Client: The target is a bacterial glutamine synthetase C-terminal domain-containing protein: MLSRFYPAKKLIIVPTAIKYQTALITNAQGLKDIFGKDFKSIAKEQLDLIKVISEHITAIKSKTKKMIEARKKANKIDDVEKKALAYCDKVKPFFDEIRYHCDKLEIMVDDELWPLSKYREMLFTR

My starting minibinder is: GEEEEFIPFLKALIAIEKIAKKLLAKAKKAGKKEGKKLIKIARPLLEFPFDEVFGGEEEEEFDEDEEENEDKIMKMIDKSRKRLKKLKKKLQ

Where do they meet?

Consultant: The binder's first helix lies along the target's Leu11, Ile68, Tyr87 and Phe95. Its second covers target residues Glu81 to Cys88, and the following loop reaches the target's N-terminus. All structures and binding changes here are computed, not measured.

Client: Is the binder worse after P8E and F54M?

Consultant: No, it is predicted to bind better, and becomes the working design. In helix 1, Glu8 keeps proline's contact with the target's Ile68 and pairs with its Arg71. Loop residue 54 gives up the target's Phe5. The binder shifts, bringing its Glu2 to target Lys10 and Lys61. Charge pairing may help, but neither swap is isolated.

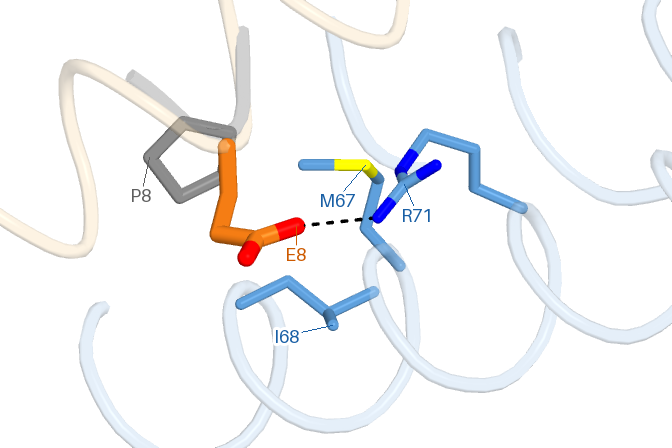
P8E beside target Met67, Ile68 and Arg71, with the old side chain gray, the new orange and target residues blue. These views use one predicted model apiece and draw its polar contacts as dashes; some don't hold up in repeat predictions, and the text doesn't count them.

Client: Should A15I with L91F be considered a gain-of-binding mutant?

Consultant: No, it loses predicted binding and is dropped. Ile15 meets the target's Tyr87 as alanine does, while position 91, in helix 3, loses the target's Leu11. Either larger side chain might force the accompanying shift.

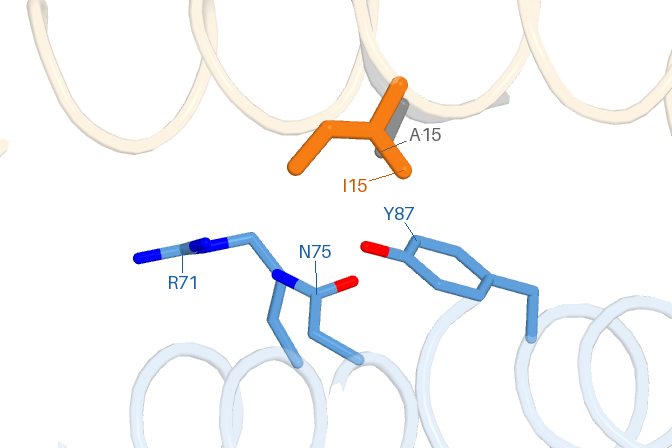
A15I with target Arg71, Asn75 and Tyr87.

Client: F9M, P44R and K86E: good idea or bad?

Consultant: Good idea: predicted affinity rises, and all three join the working design. Flexible Met9 keeps most of phenylalanine's partners, including target Phe95 and Ile98, but leaves Thr64 and Met67. Arg44, in helix 2, retains a backbone hydrogen bond to target Lys92, adding packing on Cys88 and a salt bridge to Asp89. Position 86 stays off the interface. The credit cannot be divided.

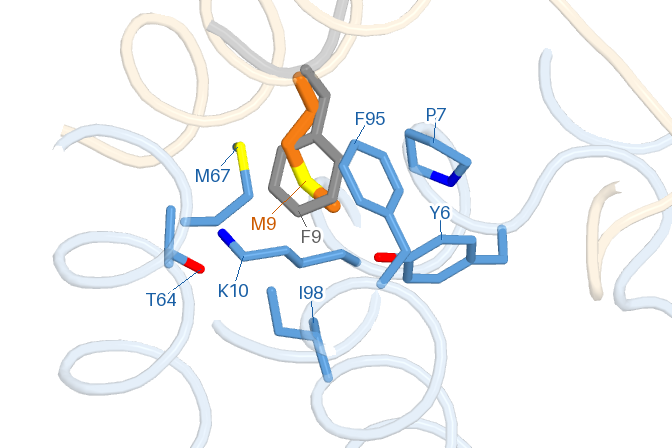
F9M among target Tyr6, Pro7, Lys10, Thr64, Met67, Phe95 and Ile98.

Client: What is your best estimate for K11R with E52D?

Consultant: They preserve binding, by this estimate, so neither stays. Both conserve charge: position 11 still grazes the target's Arg71, and loop position 52 has no lasting partner.

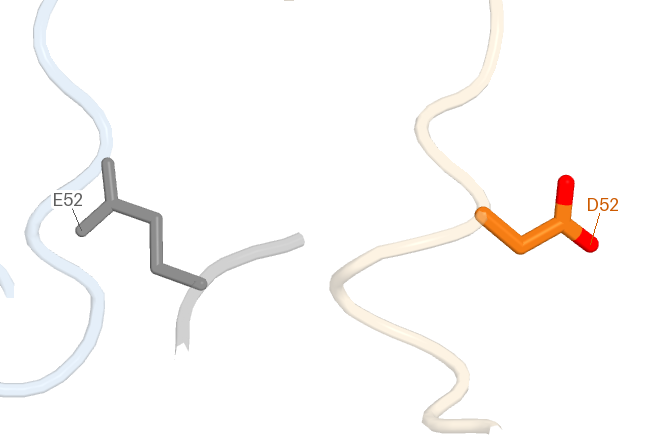
E52D, with the old binder laid onto the new pose and no target residue close enough to draw.

Client: What is the net effect of F50M and R81K?

Consultant: None is predicted, and the working design stands. Loop residue 50 leaves the target's Phe95 and merely brushes Tyr6 and Arg99; position 81 stays out of contact. As the binder moves, its Glu5 and Met9 reach target Leu11, perhaps compensating.

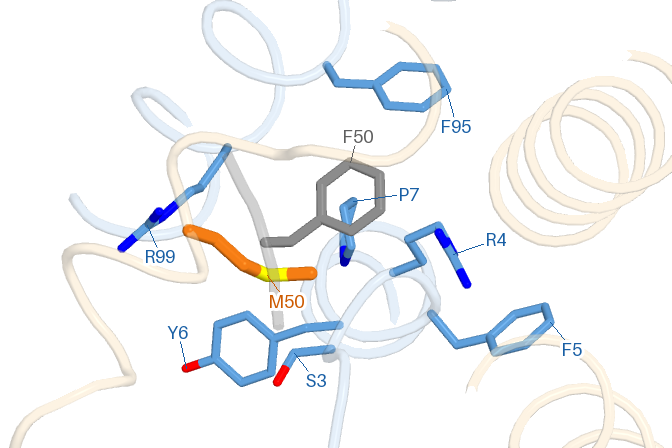
F50M near target Ser3 through Pro7, Phe95 and Arg99.

Client: Do K11S and L23I improve binding?

Consultant: No, they are roughly neutral in the prediction and are left out. Ser11, like lysine, hardly reaches the target's Arg71. Ile23 keeps target Val80 and adds Glu81 and Ala84, without evident benefit.

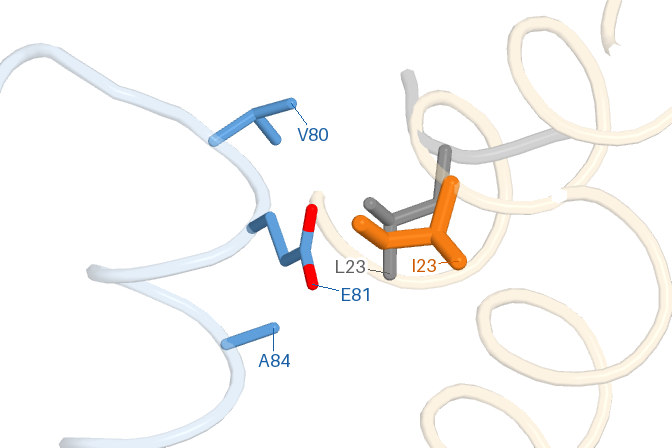
L23I against target Val80, Glu81 and Ala84.

Client: Is the binder worse after E3L and V53I?

Consultant: No, it is expected to bind about the same, so we keep neither. Position 3 still skims the target's Leu11, and position 53 loses a faint touch on Phe5. Both seem too peripheral for extra hydrophobicity to pay.

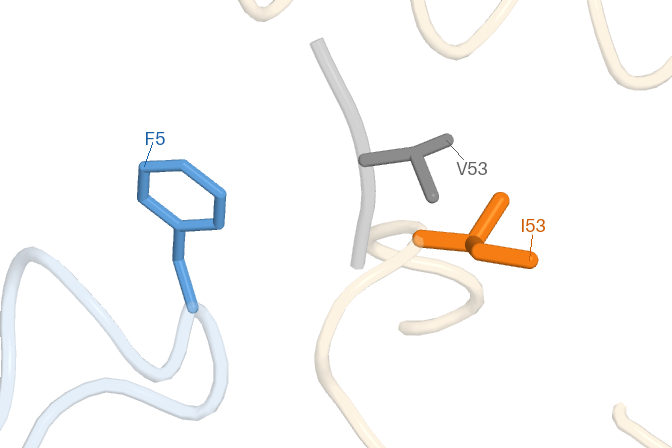
V53I near target Phe5.

Client: Is E47W with E52W a gain-of-binding mutant?

Consultant: No, predicted binding is neutral, and both are set aside. Trp52, unlike glutamate, spreads over the target's Tyr6, Pro7, Phe95 and Arg99, but position 47 loses its backbone hydrogen bond to Lys92. These loop changes may cancel.

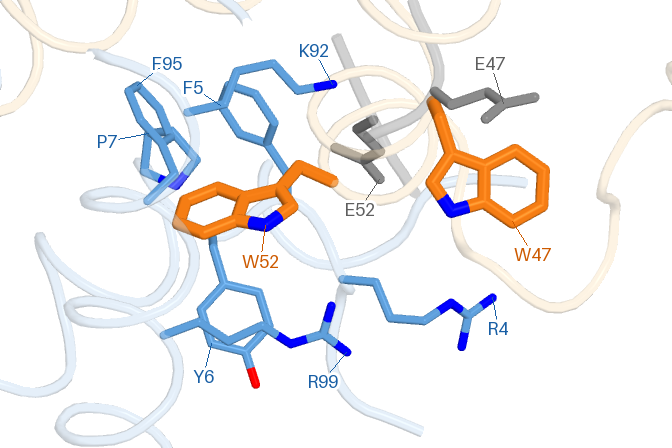
E52W and E47W with target Arg4 through Pro7, Lys92, Phe95 and Arg99.

Client: A12V, E52D and V53M: good idea or bad?

Consultant: Neither. Modelled binding holds steady, as does the working design. Val12 extends alanine's contact with target Phe95 to Met67, Arg71, Tyr87 and Val91, while the loop swaps scarcely engage. The binder shifts and loses salt bridges to target Lys10 and Lys61, possibly offsetting that packing.

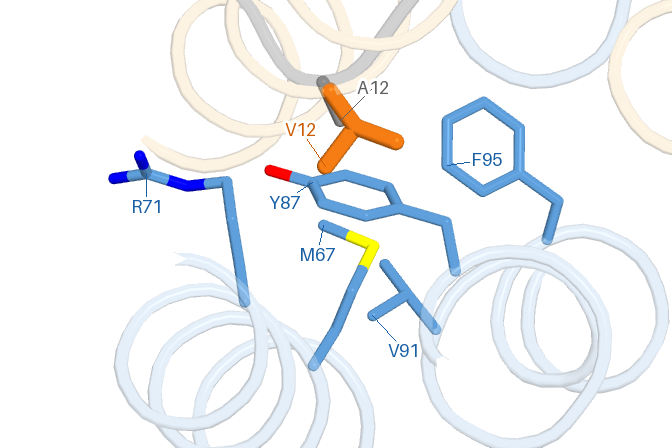
A12V among target Met67, Arg71, Tyr87, Val91 and Phe95.

Client: How would you estimate E5T with E52D and V53M?

Consultant: Binding is preserved, by this estimate, and nothing carries forward. Position 5 trades salt bridges with the target's Lys10 and Lys61 for a hydrogen bond to Thr64 and packing on Ile98. In the shifted complex, Met53 reaches target Arg99, while Asp52 sits near the like-charged Asp103.

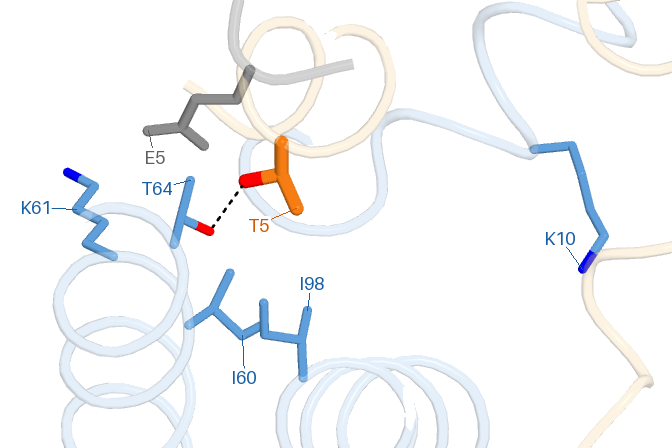
E5T with target Lys10, Ile60, Lys61, Thr64 and Ile98.

Client: What is the net effect of M9D and R44K?

Consultant: No net effect is predicted, so we move on without them. Asp9 abandons the target's Phe95 and Ile98 but hydrogen-bonds to Tyr6 and pairs with Lys10, which may explain why a charge is tolerated. Lys44 keeps target Cys88 and Lys92 but loses Asp89, suggesting that bridge is dispensable.

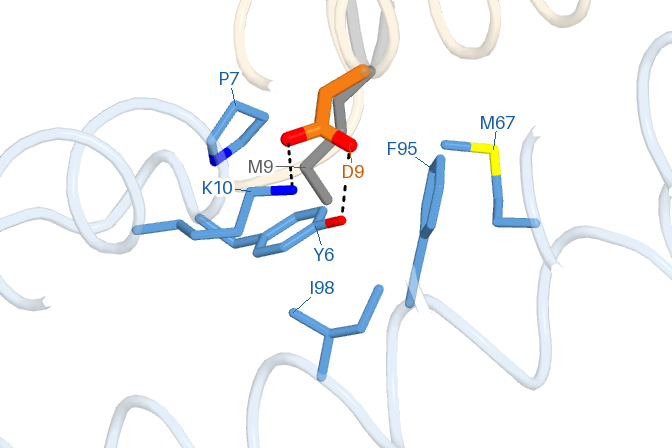
M9D with target Tyr6, Pro7, Lys10, Met67, Phe95 and Ile98.

Client: Do E2V and E8F improve binding?

Consultant: No, they are computed as roughly neutral and are not kept. Val2 gives up the target's Lys10 and Lys61 but packs on Leu11 and Val14. Phe8 holds target Ile68 without the Arg71 bridge. The binder shifts, and packing apparently substitutes for charge pairing.

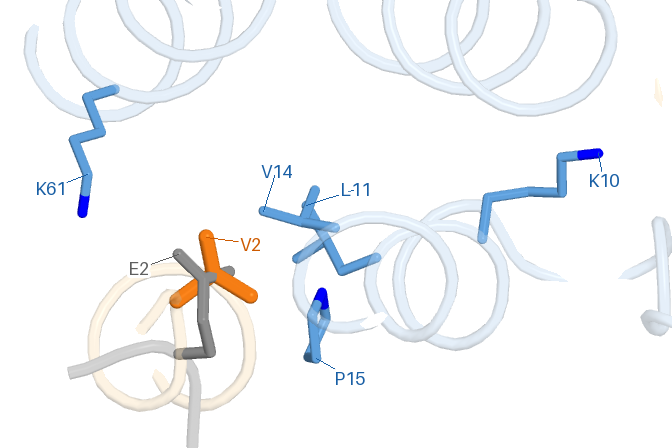
E2V near target Lys10, Leu11, Val14, Pro15 and Lys61.

Client: Is the binder worse after K11M, I19T and E70R?

Consultant: No, predicted binding is about the same, and the working design remains. Met11 rests more firmly than lysine on the target's Arg71, while the smaller Thr19 keeps Lys83 and Ala84 but loses Tyr87. Position 70 stays off the interface.

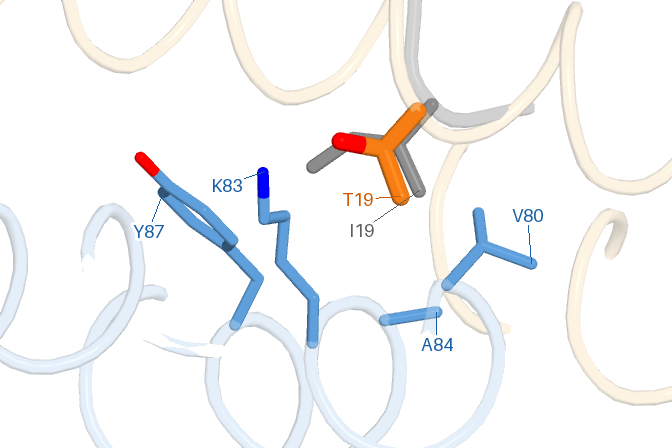
I19T beside target Val80, Lys83, Ala84 and Tyr87.

Client: Do E2W, M9I and D51Y make a gain-of-binding mutant?

Consultant: No, modelled binding is neutral, so none is adopted. The binder moves, and Trp2 exchanges salt bridges for packing on the target's Val14, Ile57, Ile60 and Lys61. Ile9 keeps target Ile98, swapping methionine's other partners for Ala8 and Leu11. Loop position 51 remains marginal.

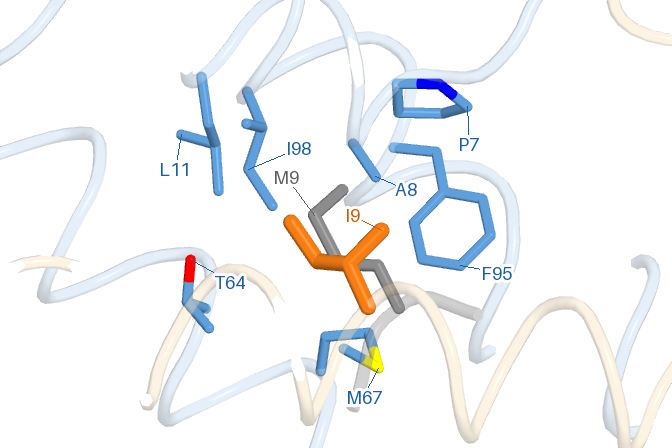
M9I with target Pro7, Ala8, Leu11, Thr64, Met67, Phe95 and Ile98.

Client: L45H and P49N: good idea or bad?

Consultant: Bad idea: predicted binding drops sharply, and both are rejected. In helix 2, His45 keeps leucine's contacts with target Cys88 and Lys92, adding Tyr87 and a hydrogen bond to Ala84's backbone. Asn49 loses proline's faint touch on target Asp96, and the binder shifts. Burying a polar ring may be costly, or asparagine may disturb the loop; the contacts alone don't explain so large a loss.

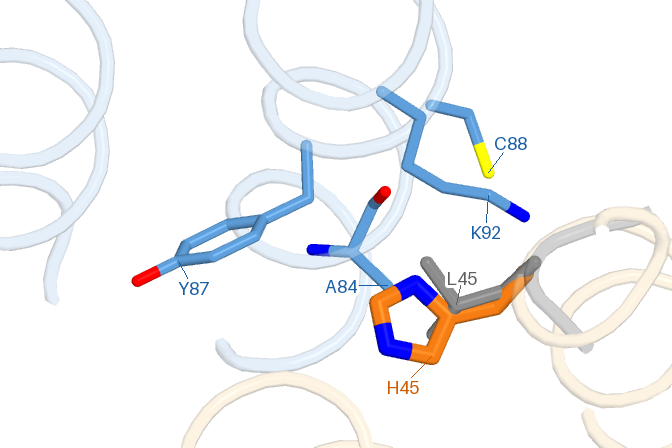
L45H against target Ala84, Tyr87, Cys88 and Lys92.

Client: What is your estimate for P49A with I73Y?

Consultant: They preserve binding, by this estimate, and are not retained. The binder shifts, and positions 49 and 73 lose slight contacts with target Asp96 and Leu11, respectively. Pro49 looks replaceable, which casts suspicion on His45 in the previous mutant without proving it.

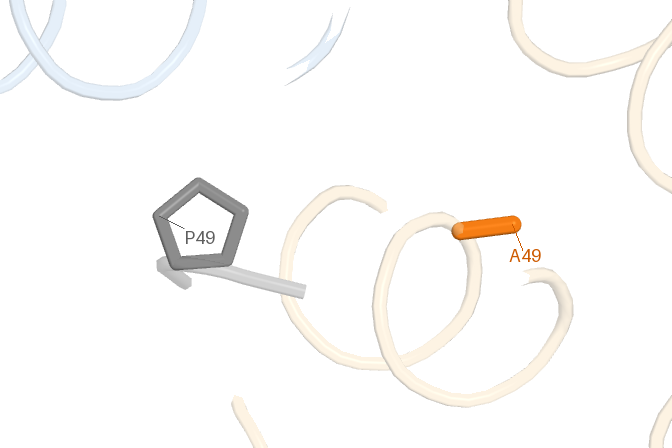
P49A, with the old binder laid onto the new pose and no target residue near enough to show.

Client: Which design is best overall?

Consultant: The one carrying P8E, F9M, P44R, F54M and K86E, with a confidently modelled interface and better predicted binding than the start: GEEEEFIEMLKALIAIEKIAKKLLAKAKKAGKKEGKKLIKIARRLLEFPFDEVMGGEEEEEFDEDEEENEDKIMKMIDKSRKRLKELKKKLQ

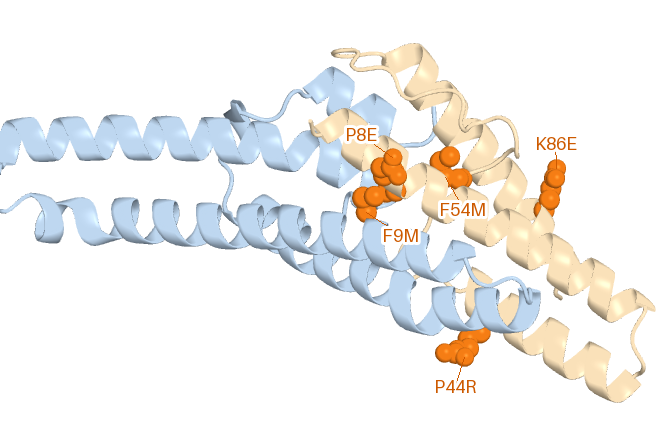
The final complex, target pale blue and binder pale orange, with side chains that differ from the start as orange spheres.

Client: So what does this target want?

Consultant: The predictions favor a largely nonpolar face: binder Phe6, Met9, Ala12, Leu13, Ile16 and Ile19 along the target's N-terminal stretch, Phe95 and Tyr87, with Ile41 and Leu45 over target Leu85 and Cys88. Around it, binder glutamates 2, 5 and 8 complement target Lys10, Lys61 and Arg71, and Arg44 meets Asp89, though each bridge appears replaceable. Position 9 accepts varied side chains that find partners, and extra packing at 12, 23 or 52 brings no evident gain. The predictions disfavor enlarging 15 and 91 together and, most strongly, pairing histidine at 45 with asparagine at 49.